Designing an antibody against Phytophthora EPIC1

How can an antibody grip a surface that mixes exposed aromatic rings with small polar side chains and an acidic group? The rings offer nonpolar packing, while the polar groups need partners to replace the water they lose. This is the problem posed by a patch of strands and loops on EPIC1, a cystatin-like cysteine protease inhibitor from Phytophthora. All structures and binding effects here are computed, and none has been measured.

Target sequence: MTFLRPILALLAATALVTTSAQVDGGYSKKEVTPEDMELLQKAQSNVSAYNSDVTSRICYLKVDSLETQVVSGENYKFHVSGCSVNSDNELGGCANQNCESSKYDIVIYSQSWTNTLEVTSITPVK

Starting antibody Fv: VH: EVQLVESGGGLVQPGGSLRLSCAASEFTFSDYHMSWVRQAPGKGLEWVSVIPDPENKYYADSVKGRFTISRDSSKNTLYLQMNSLRAEDTAVYYCARMLSWGSLDYWGQGTLVTVSS VL: DIQMTQPPSPLFASVGDRVTITCRASQSIRRHLAWYQQKPGKAPKLLIYKASSLQSGVPSRFSGSGSETEFTLTISSLQPDDFATYYCQQSYSPPGTFGQGTKVEIK

The two are predicted to dock like this:
């Protein structure tokens, strides 16, 4: 009787997709698209989108990589090279390309059905 | 001040149809998600539908397949087409404007829909 | 669907009392929680959004707290205008769901 072999292969594929996408640290690597850059610009350049606990002010020179985490909506962790700034008008892409750069992680929560976009953290990294 | 005015409610037999309208004024209609919430007599609030944009519409399971939300930005009007109405659809229907984070900051006065034989 | 649970009605109180109304979500909703006040024959009125942010024009005796699954609406000193029904509402997952409501009545 050979009836069970195809079912086992299908179940294994289903289990791999479900467990690896959700469990290992919650974030998965994603290629940066123009839509992702628009999301970053819209959220990070707008101080009214910031959680009140977020006090870091930076501009970004480039996005080095992106990770996303599926929740109800999506968390975006942008790994950027950027510079500290002194004014909310300097948020977003850096006007001064020659500023002294450091690495930062910018986390943005997005939920489209409620029109929610929030910068939840900006953290210096090494 | 934001104004939302519902209309189109009334008495209808089971299996019938109604179209509710919500006229919006005193804000830029196209900038906001819009929602329908209902309240059966003597009962609590139930979220019926939300329209974030014309391509993405959300419905409560109790109305999915029977109700259709739509909006016409040229008329600043939100609609709810209700088909295959049932007795349990009897409620006051409110139109509401959605802030970000999904809260409903302005509500209309409501329009009563009664589904009875 | 995410279930939102409030204390049963009525909740009896006197003018001047500190009133707390809890709201429990069946799973985490982060801070996607709003509180509404409704008086008979009237539409609901938004009090609190994003769990703890006070809506413009709402008296400062109202406050909200909590996150994830446990939320509280507090009225620091109940006024005669505050006898009403209060609803919590989650907007984390569609369809957005309301608690069953808690009616605050005069003692």
């Amino acid at each position: 009787m050979t009836f069970l072999r195809p079912i086992l292969a299908l179940l294994a594929a289903t289990a791999l997709v479900t467990t690896s996408a959700q469990v290992d640290g919650g974030y998965s690597k994603k290629e940066v698209t123009p839509e992702d850059m628009e999301l970053l610009q819209k959220a990070q350049s707008n101080v009214s989108a910031y959680n009140s606990d977020v006090t870091s002010r930076i501009c970004y020179l480039k996005v080095d990589s992106l990770e996303t985490q599926v929740v109800s909506g999506e968390n975006y962790k942008f790994h950027v090279s950027g510079c500290s700034v002194n004014s909310d008008n300097e948020l977003g892409g850096c006007a001064n390309q020659n500023c002294e750069s450091s690495k930062y992680d910018i986390v943005i929560y997005s939920q489209s059905w409620t029109n929610t976009l929030e910068v939840t953290s900006i953290t210096p990294v090494k | 001040e934001v104004q939302l005015v519902e209309s189109g409610g009334g008495l209808v037999q089971p299996g019938g149809s109604l179209r509710l309208s919500c006229a919006a004024s005193e804000f830029t209609f196209s900038d906001y998600h819009m929602s329908w919430v209902r309240q059966a007599p003597g009962k609590g609030l139930e979220w019926v539908s939300v329209i974030p944009d014309p391509e993405n519409k959300y419905y409560a399971d109790s109305v999915k397949g029977r109700f259709t939300i739509s909006r016409d930005s040229s008329k600043n009007t939100l609609y709810l087409q209700m088909n295959s109405l049932r007795a349990e659809d009897t409620a006051v229907y409110y139109c509401a404007r959605m802030l970000s984070w999904g809260s409903l900051d302005y509500w209309g006065q409501g329009t009563l829909v009664t589904v009875s034989s | 669907d995410i279930q939102m649970t409030q204390p049963p009605s009525p909740l009896f109180a006197s003018v001047g009392d500190r009133v707390t109304i809890t709201c429990r979500a069946s799973q985490s909703i982060r801070r996607h929680l709003a509180w509404y006040q409704q008086k008979p024959g009237k539409a609901p009125k938004l009090l609190i959004y994003k769990a703890s942010s006070l809506q413009s024009g709402v008296p400062s005796r109202f406050s909200g707290s909590g996150s994830e699954t446990e939320f509280t609406l507090t009225i620091s000193s109940l006024q005669p205008d505050d006898f009403a029904t209060y609803y919590c509402q989650q907007s984390y997952s569609p369809p957005g769901t309301f608690g069953q409501g808690t009616k605050v009545e005069i003692k």

Binder residues carry H: for the heavy chain or L: for the light chain, and target residues have no prefix. Numbering is sequential along each chain. Each round is compared with the parent, the best design so far.

In the starting model, H:W47, H:V50, H:P52, H:Y58 and L:P94 surround the target's loop residue W113. H:W101 lies against T116 and E118, and L:R31 forms a salt bridge with E118.

The first round is H:H33Y + L:S93Y. The histidine, in CDR-H1, hydrogen-bonds to the S112 backbone and packs against T114 and N115, while the serine, in CDR-L3, only grazes S72 and W113. Does the variant gain or lose predicted affinity? It gains. H:Y33 keeps the histidine's contacts and adds W113, and L:Y93 rests on S72. L:Y92 also reaches Y109, though H:M98 leaves T114. The larger rings probably cover more of the target's loops, but neither can be credited alone. Both substitutions carry forward.

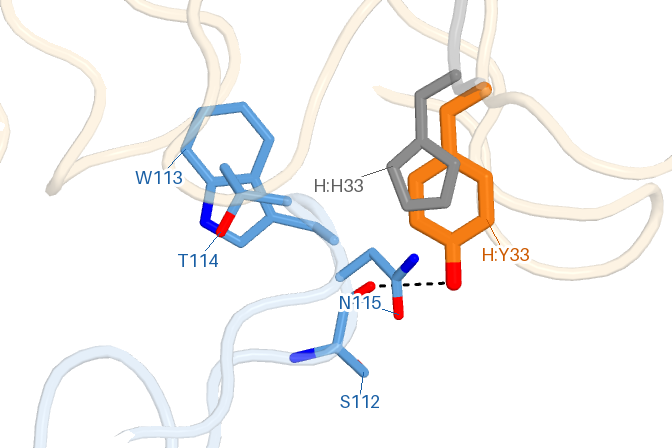
H:H33Y beside S112, W113, T114 and N115, with the old side chain gray, the new one orange and target residues blue. Dashes in these pictures mark polar contacts in a single prediction; the discussion ignores those that don't recur across predictions.

Next comes L:R31L + L:G96Y. The CDR-L1 arginine pairs with E118, and the CDR-L3 glycine just brushes W113. Would this be a gain or a loss for predicted binding? A large loss. No reliable bound arrangement emerges. Leucine cannot form the salt bridge, and tyrosine may crowd W113, so either could be responsible.

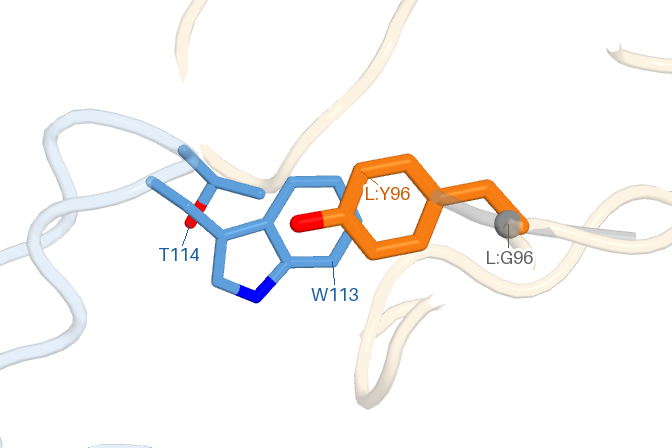
L:G96Y, overlaid on the parent's pose, with W113 and T114.

In H:L99D + H:G102Y, both original residues sit in CDR-H3 and make only glancing contact with T114. Is predicted binding diminished? Yes, greatly. The model cannot place this variant with confidence. A partly buried charge or a ring in place of glycine could disturb the loop that presents H:W101.

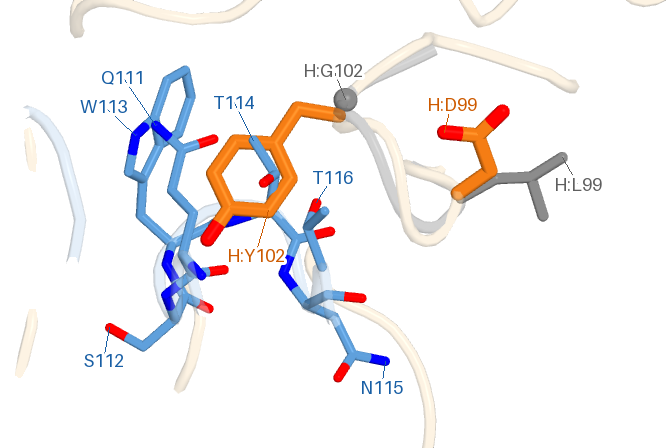
H:L99D + H:G102Y, overlaid on the parent's pose, with target residues Q111 through T116.

H:Y33H + L:Y92L replaces two tyrosines. H:Y33 contacts the loop from S112 to N115. L:Y92, in CDR-L3, packs on S72 and Y109 and hydrogen-bonds through its backbone to S72 and Q111. Is the predicted effect on affinity positive, negative or null? Negative. The histidine misses T114, the leucine loses Y109 and the S72 hydrogen bond, and L:Y93 slips off S72. New contacts from H:M98, L:R30 and L:H32 apparently do not compensate.

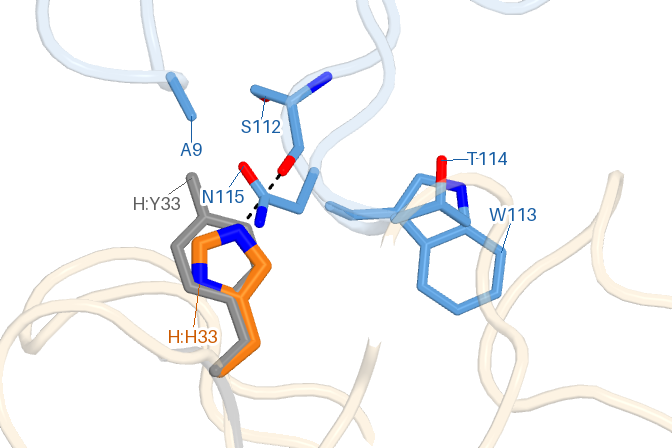
H:Y33H near S112 through N115, with the parent overlaid on the variant's pose.

L:Y92F removes just the hydroxyl from that tyrosine beside S72, Y109 and Q111. Is affinity predicted to rise or fall? It falls. Phenylalanine keeps the same packing and backbone hydrogen bonds, so the contacts do not explain the decline.

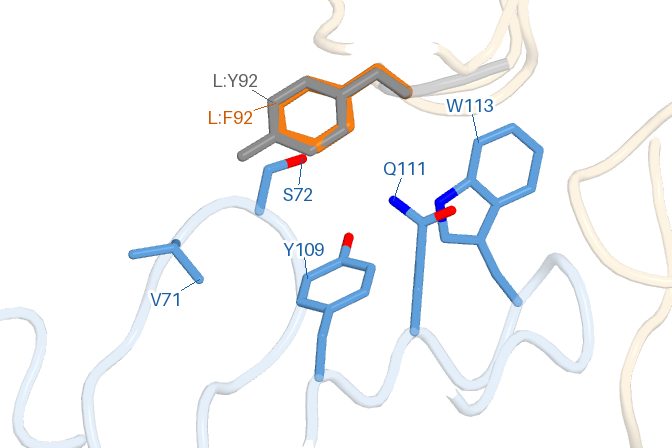
L:Y92F with V71, S72, Y109, Q111 and W113.

L:R30S shortens a CDR-L1 arginine that skims N75, Y109 and T120. Should we expect a gain or a loss in binding? Neither; the prediction is about the same. Serine makes no lasting target contact, which suggests that the arginine contributes little in this parent. The parent is retained.

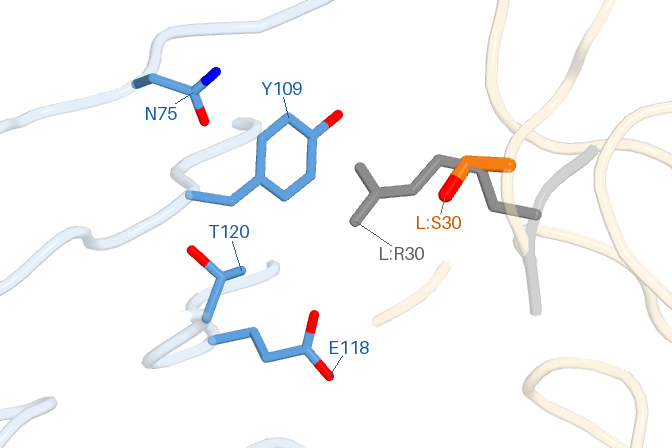
L:R30S with N75, Y109, E118 and T120.

L:G96F puts a ring on the glycine at the edge of W113. Does modelled binding weaken? Yes, sharply, and the pose becomes uncertain. With L:R31 intact this time, the result shows that a ring at L:96 is enough to do harm, probably because there is too little room.

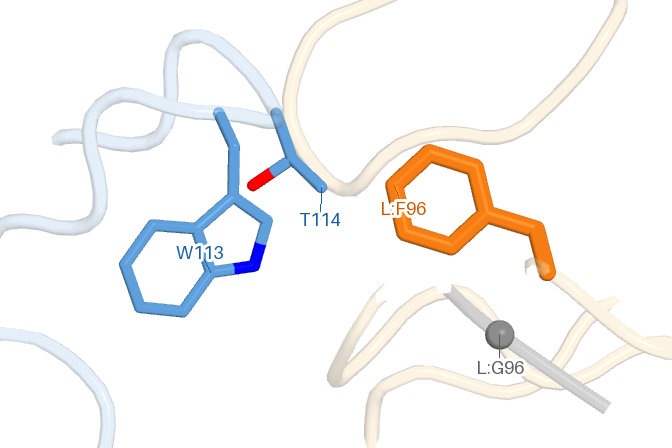
L:G96F with W113 and T114.

H:G102E changes only the glycine that lightly touches T114. Is the computed effect on affinity positive, negative or null? Strongly negative, with no dependable pose. Variants with either tyrosine or glutamate here fare badly, so the likely issue is space or a backbone shape that needs glycine.

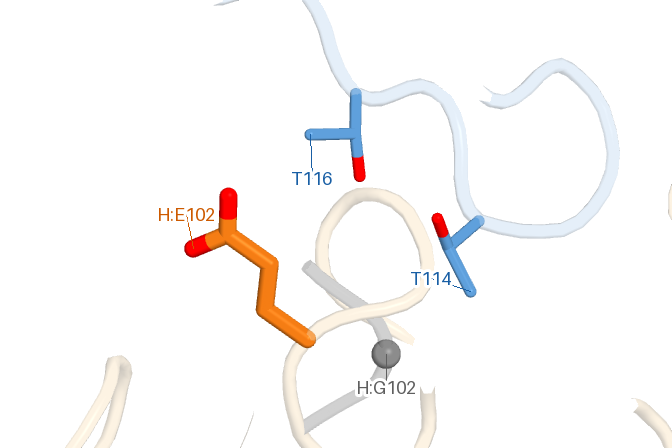
H:G102E, overlaid on the parent's pose, with T114 and T116.

L:H32L replaces a CDR-L1 histidine that packs against Y109. Does the variant gain or lose predicted affinity? It loses. Leucine only grazes Y109, Q111, T114 and T116, although H:M98 picks up T114 and H:S100 picks up N115. A flat, polar ring seems to suit this partly polar surface better than a branched hydrocarbon does.

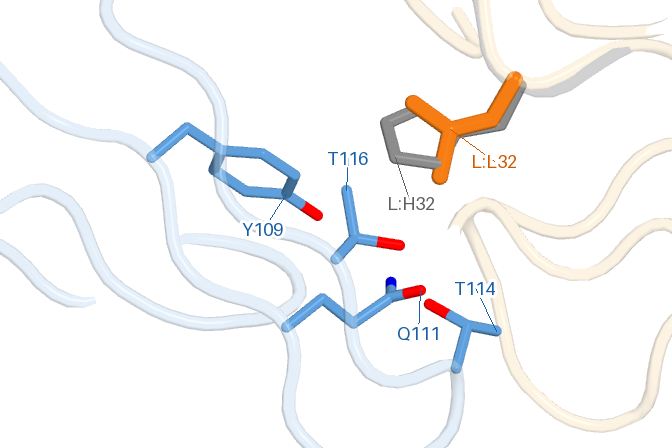
L:H32L near Y109, Q111, T114 and T116, with the parent overlaid on the variant's pose.

Now L:Y92L appears alone, removing the ring that lies on S72 and Y109. Is this a gain or a loss for predicted binding? A large loss, and no convincing complex is found. Leucine evidently fits poorly here. Why it does less harm when combined with H:Y33H is unclear.

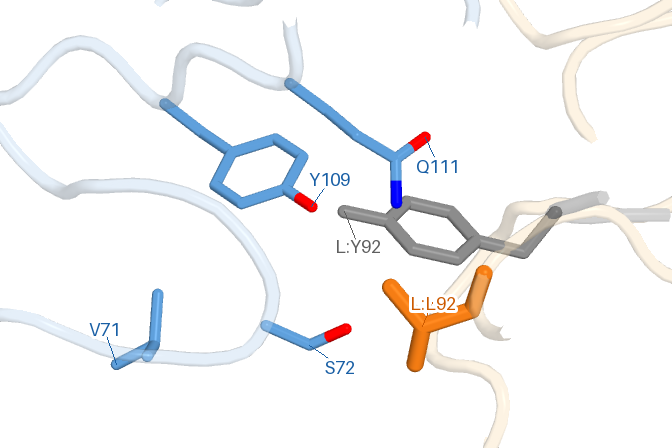
L:Y92L with V71, S72, Y109 and Q111.

L:S91N + L:Y92R changes the same tyrosine and its neighbor, a serine in faint contact with Q111, W113 and T114. Is binding expected to diminish? Yes, severely. The pose is again unreliable. Added bulk at L:91 or a charge at L:92 might disrupt CDR-L3, but the two effects cannot be separated.

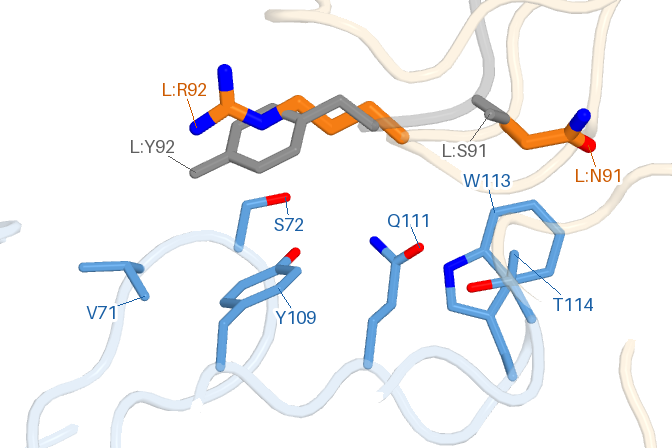
L:S91N + L:Y92R with V71, S72, Y109, Q111, W113 and T114.

L:Y92G removes the side chain that packs on S72 and Y109 altogether. Is the predicted effect positive, negative or null? Positive. Glycine keeps only the backbone hydrogen bond to Q111, but H:W101 now packs on Y109, and L:H32 hydrogen-bonds to both Y109 and Q111. Glycine may give these neighbors space or flexibility to settle against the target, which phenylalanine, leucine and arginine would not provide. This variant becomes the parent.

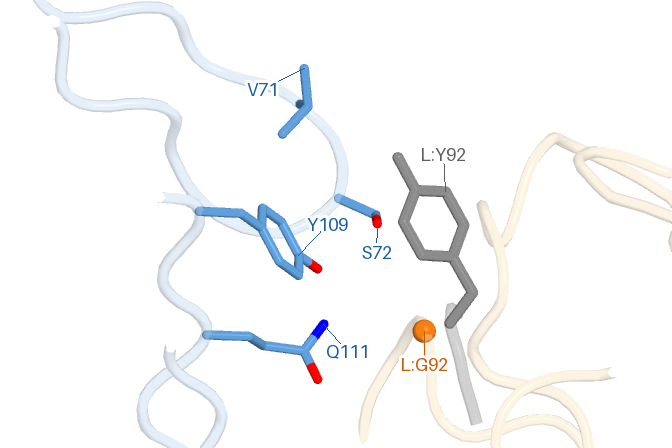
L:Y92G with V71, S72, Y109 and Q111.

In H:S100P + L:R30I, the CDR-H3 serine lightly touches T114, N115 and T116, and the arginine, in the current parent, packs on V71 and Y109. Does predicted affinity rise or fall? It rises. Both new residues keep their predecessors' contacts, L:K50 in CDR-L2 gains a salt bridge to E118, and H:W47 leaves W113. Proline may stiffen its loop, and isoleucine may better match the nonpolar surfaces of V71 and Y109, though their shares are unknown. Both carry forward.

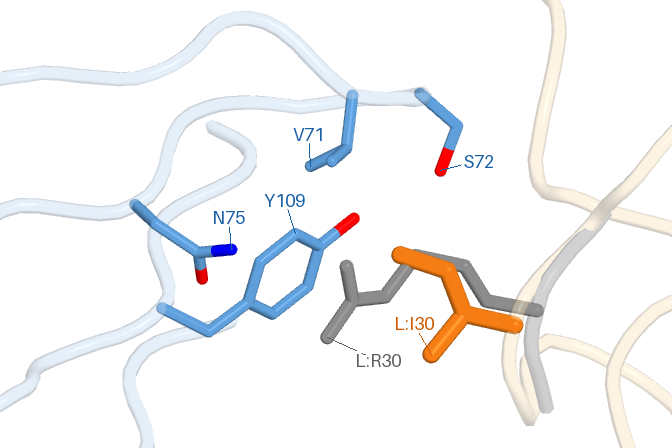
L:R30I with V71, S72, N75 and Y109.

H:Y33K + L:G92Y replaces the tyrosine packed against W113, T114 and N115 and the glycine bonded to Q111. Would modelled binding see a gain or a loss? A large loss. Lysine misses T114. L:Y92 regains S72 and Y109, and H:W47 returns to W113, but H:W101 loses Y109 and L:I30 loses both V71 and Y109. The restored ring seems to displace useful neighbors, though the lysine may share the blame.

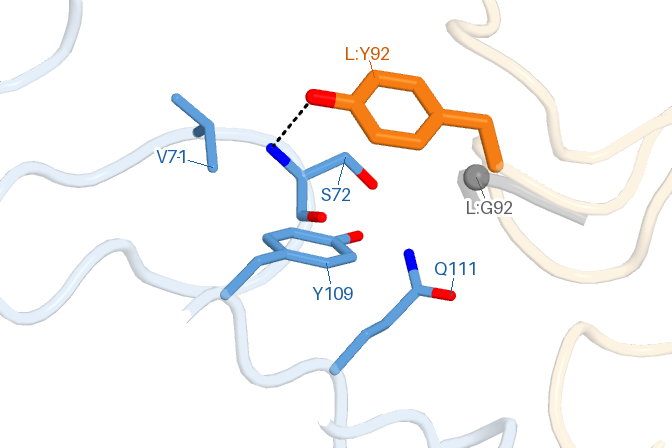
L:G92Y with V71, S72, Y109 and Q111.

The best design combines H:H33Y + H:S100P + L:R30I + L:Y92G + L:S93Y. It is predicted to bind far better than the starting antibody, with a confidently modelled interface.

Final sequence: VH: EVQLVESGGGLVQPGGSLRLSCAASEFTFSDYYMSWVRQAPGKGLEWVSVIPDPENKYYADSVKGRFTISRDSSKNTLYLQMNSLRAEDTAVYYCARMLPWGSLDYWGQGTLVTVSS VL: DIQMTQPPSPLFASVGDRVTITCRASQSIIRHLAWYQQKPGKAPKLLIYKASSLQSGVPSRFSGSGSETEFTLTISSLQPDDFATYYCQQSGYPPGTFGQGTKVEIK

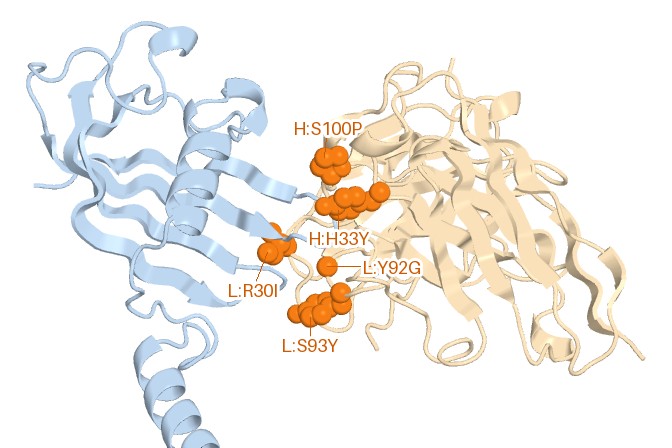
The final complex, with the target pale blue, the binder pale orange and side chains that differ from the start shown as orange spheres.

What does this target want from a binder? The predictions favor an aromatic and nonpolar enclosure for W113, formed by H:Y33, H:V50, H:P52, H:Y58 and L:P94, with the small L:S91 alongside. They favor H:W101 and L:I30 against Y109, a polar ring at L:32 for Y109 and Q111, and positive charges at L:31 and L:50 near E118. Tyrosine at L:93 and proline at H:100 belong to favored pairs, although neither is tested alone.

The predictions also favor leaving room. Glycine is the best residue tried at L:92, where the backbone supplies the hydrogen bond to Q111, and the glycines at L:96 and H:102 are best kept. They argue against rings at L:96, large side chains at H:102, and leucine at L:32 or L:92.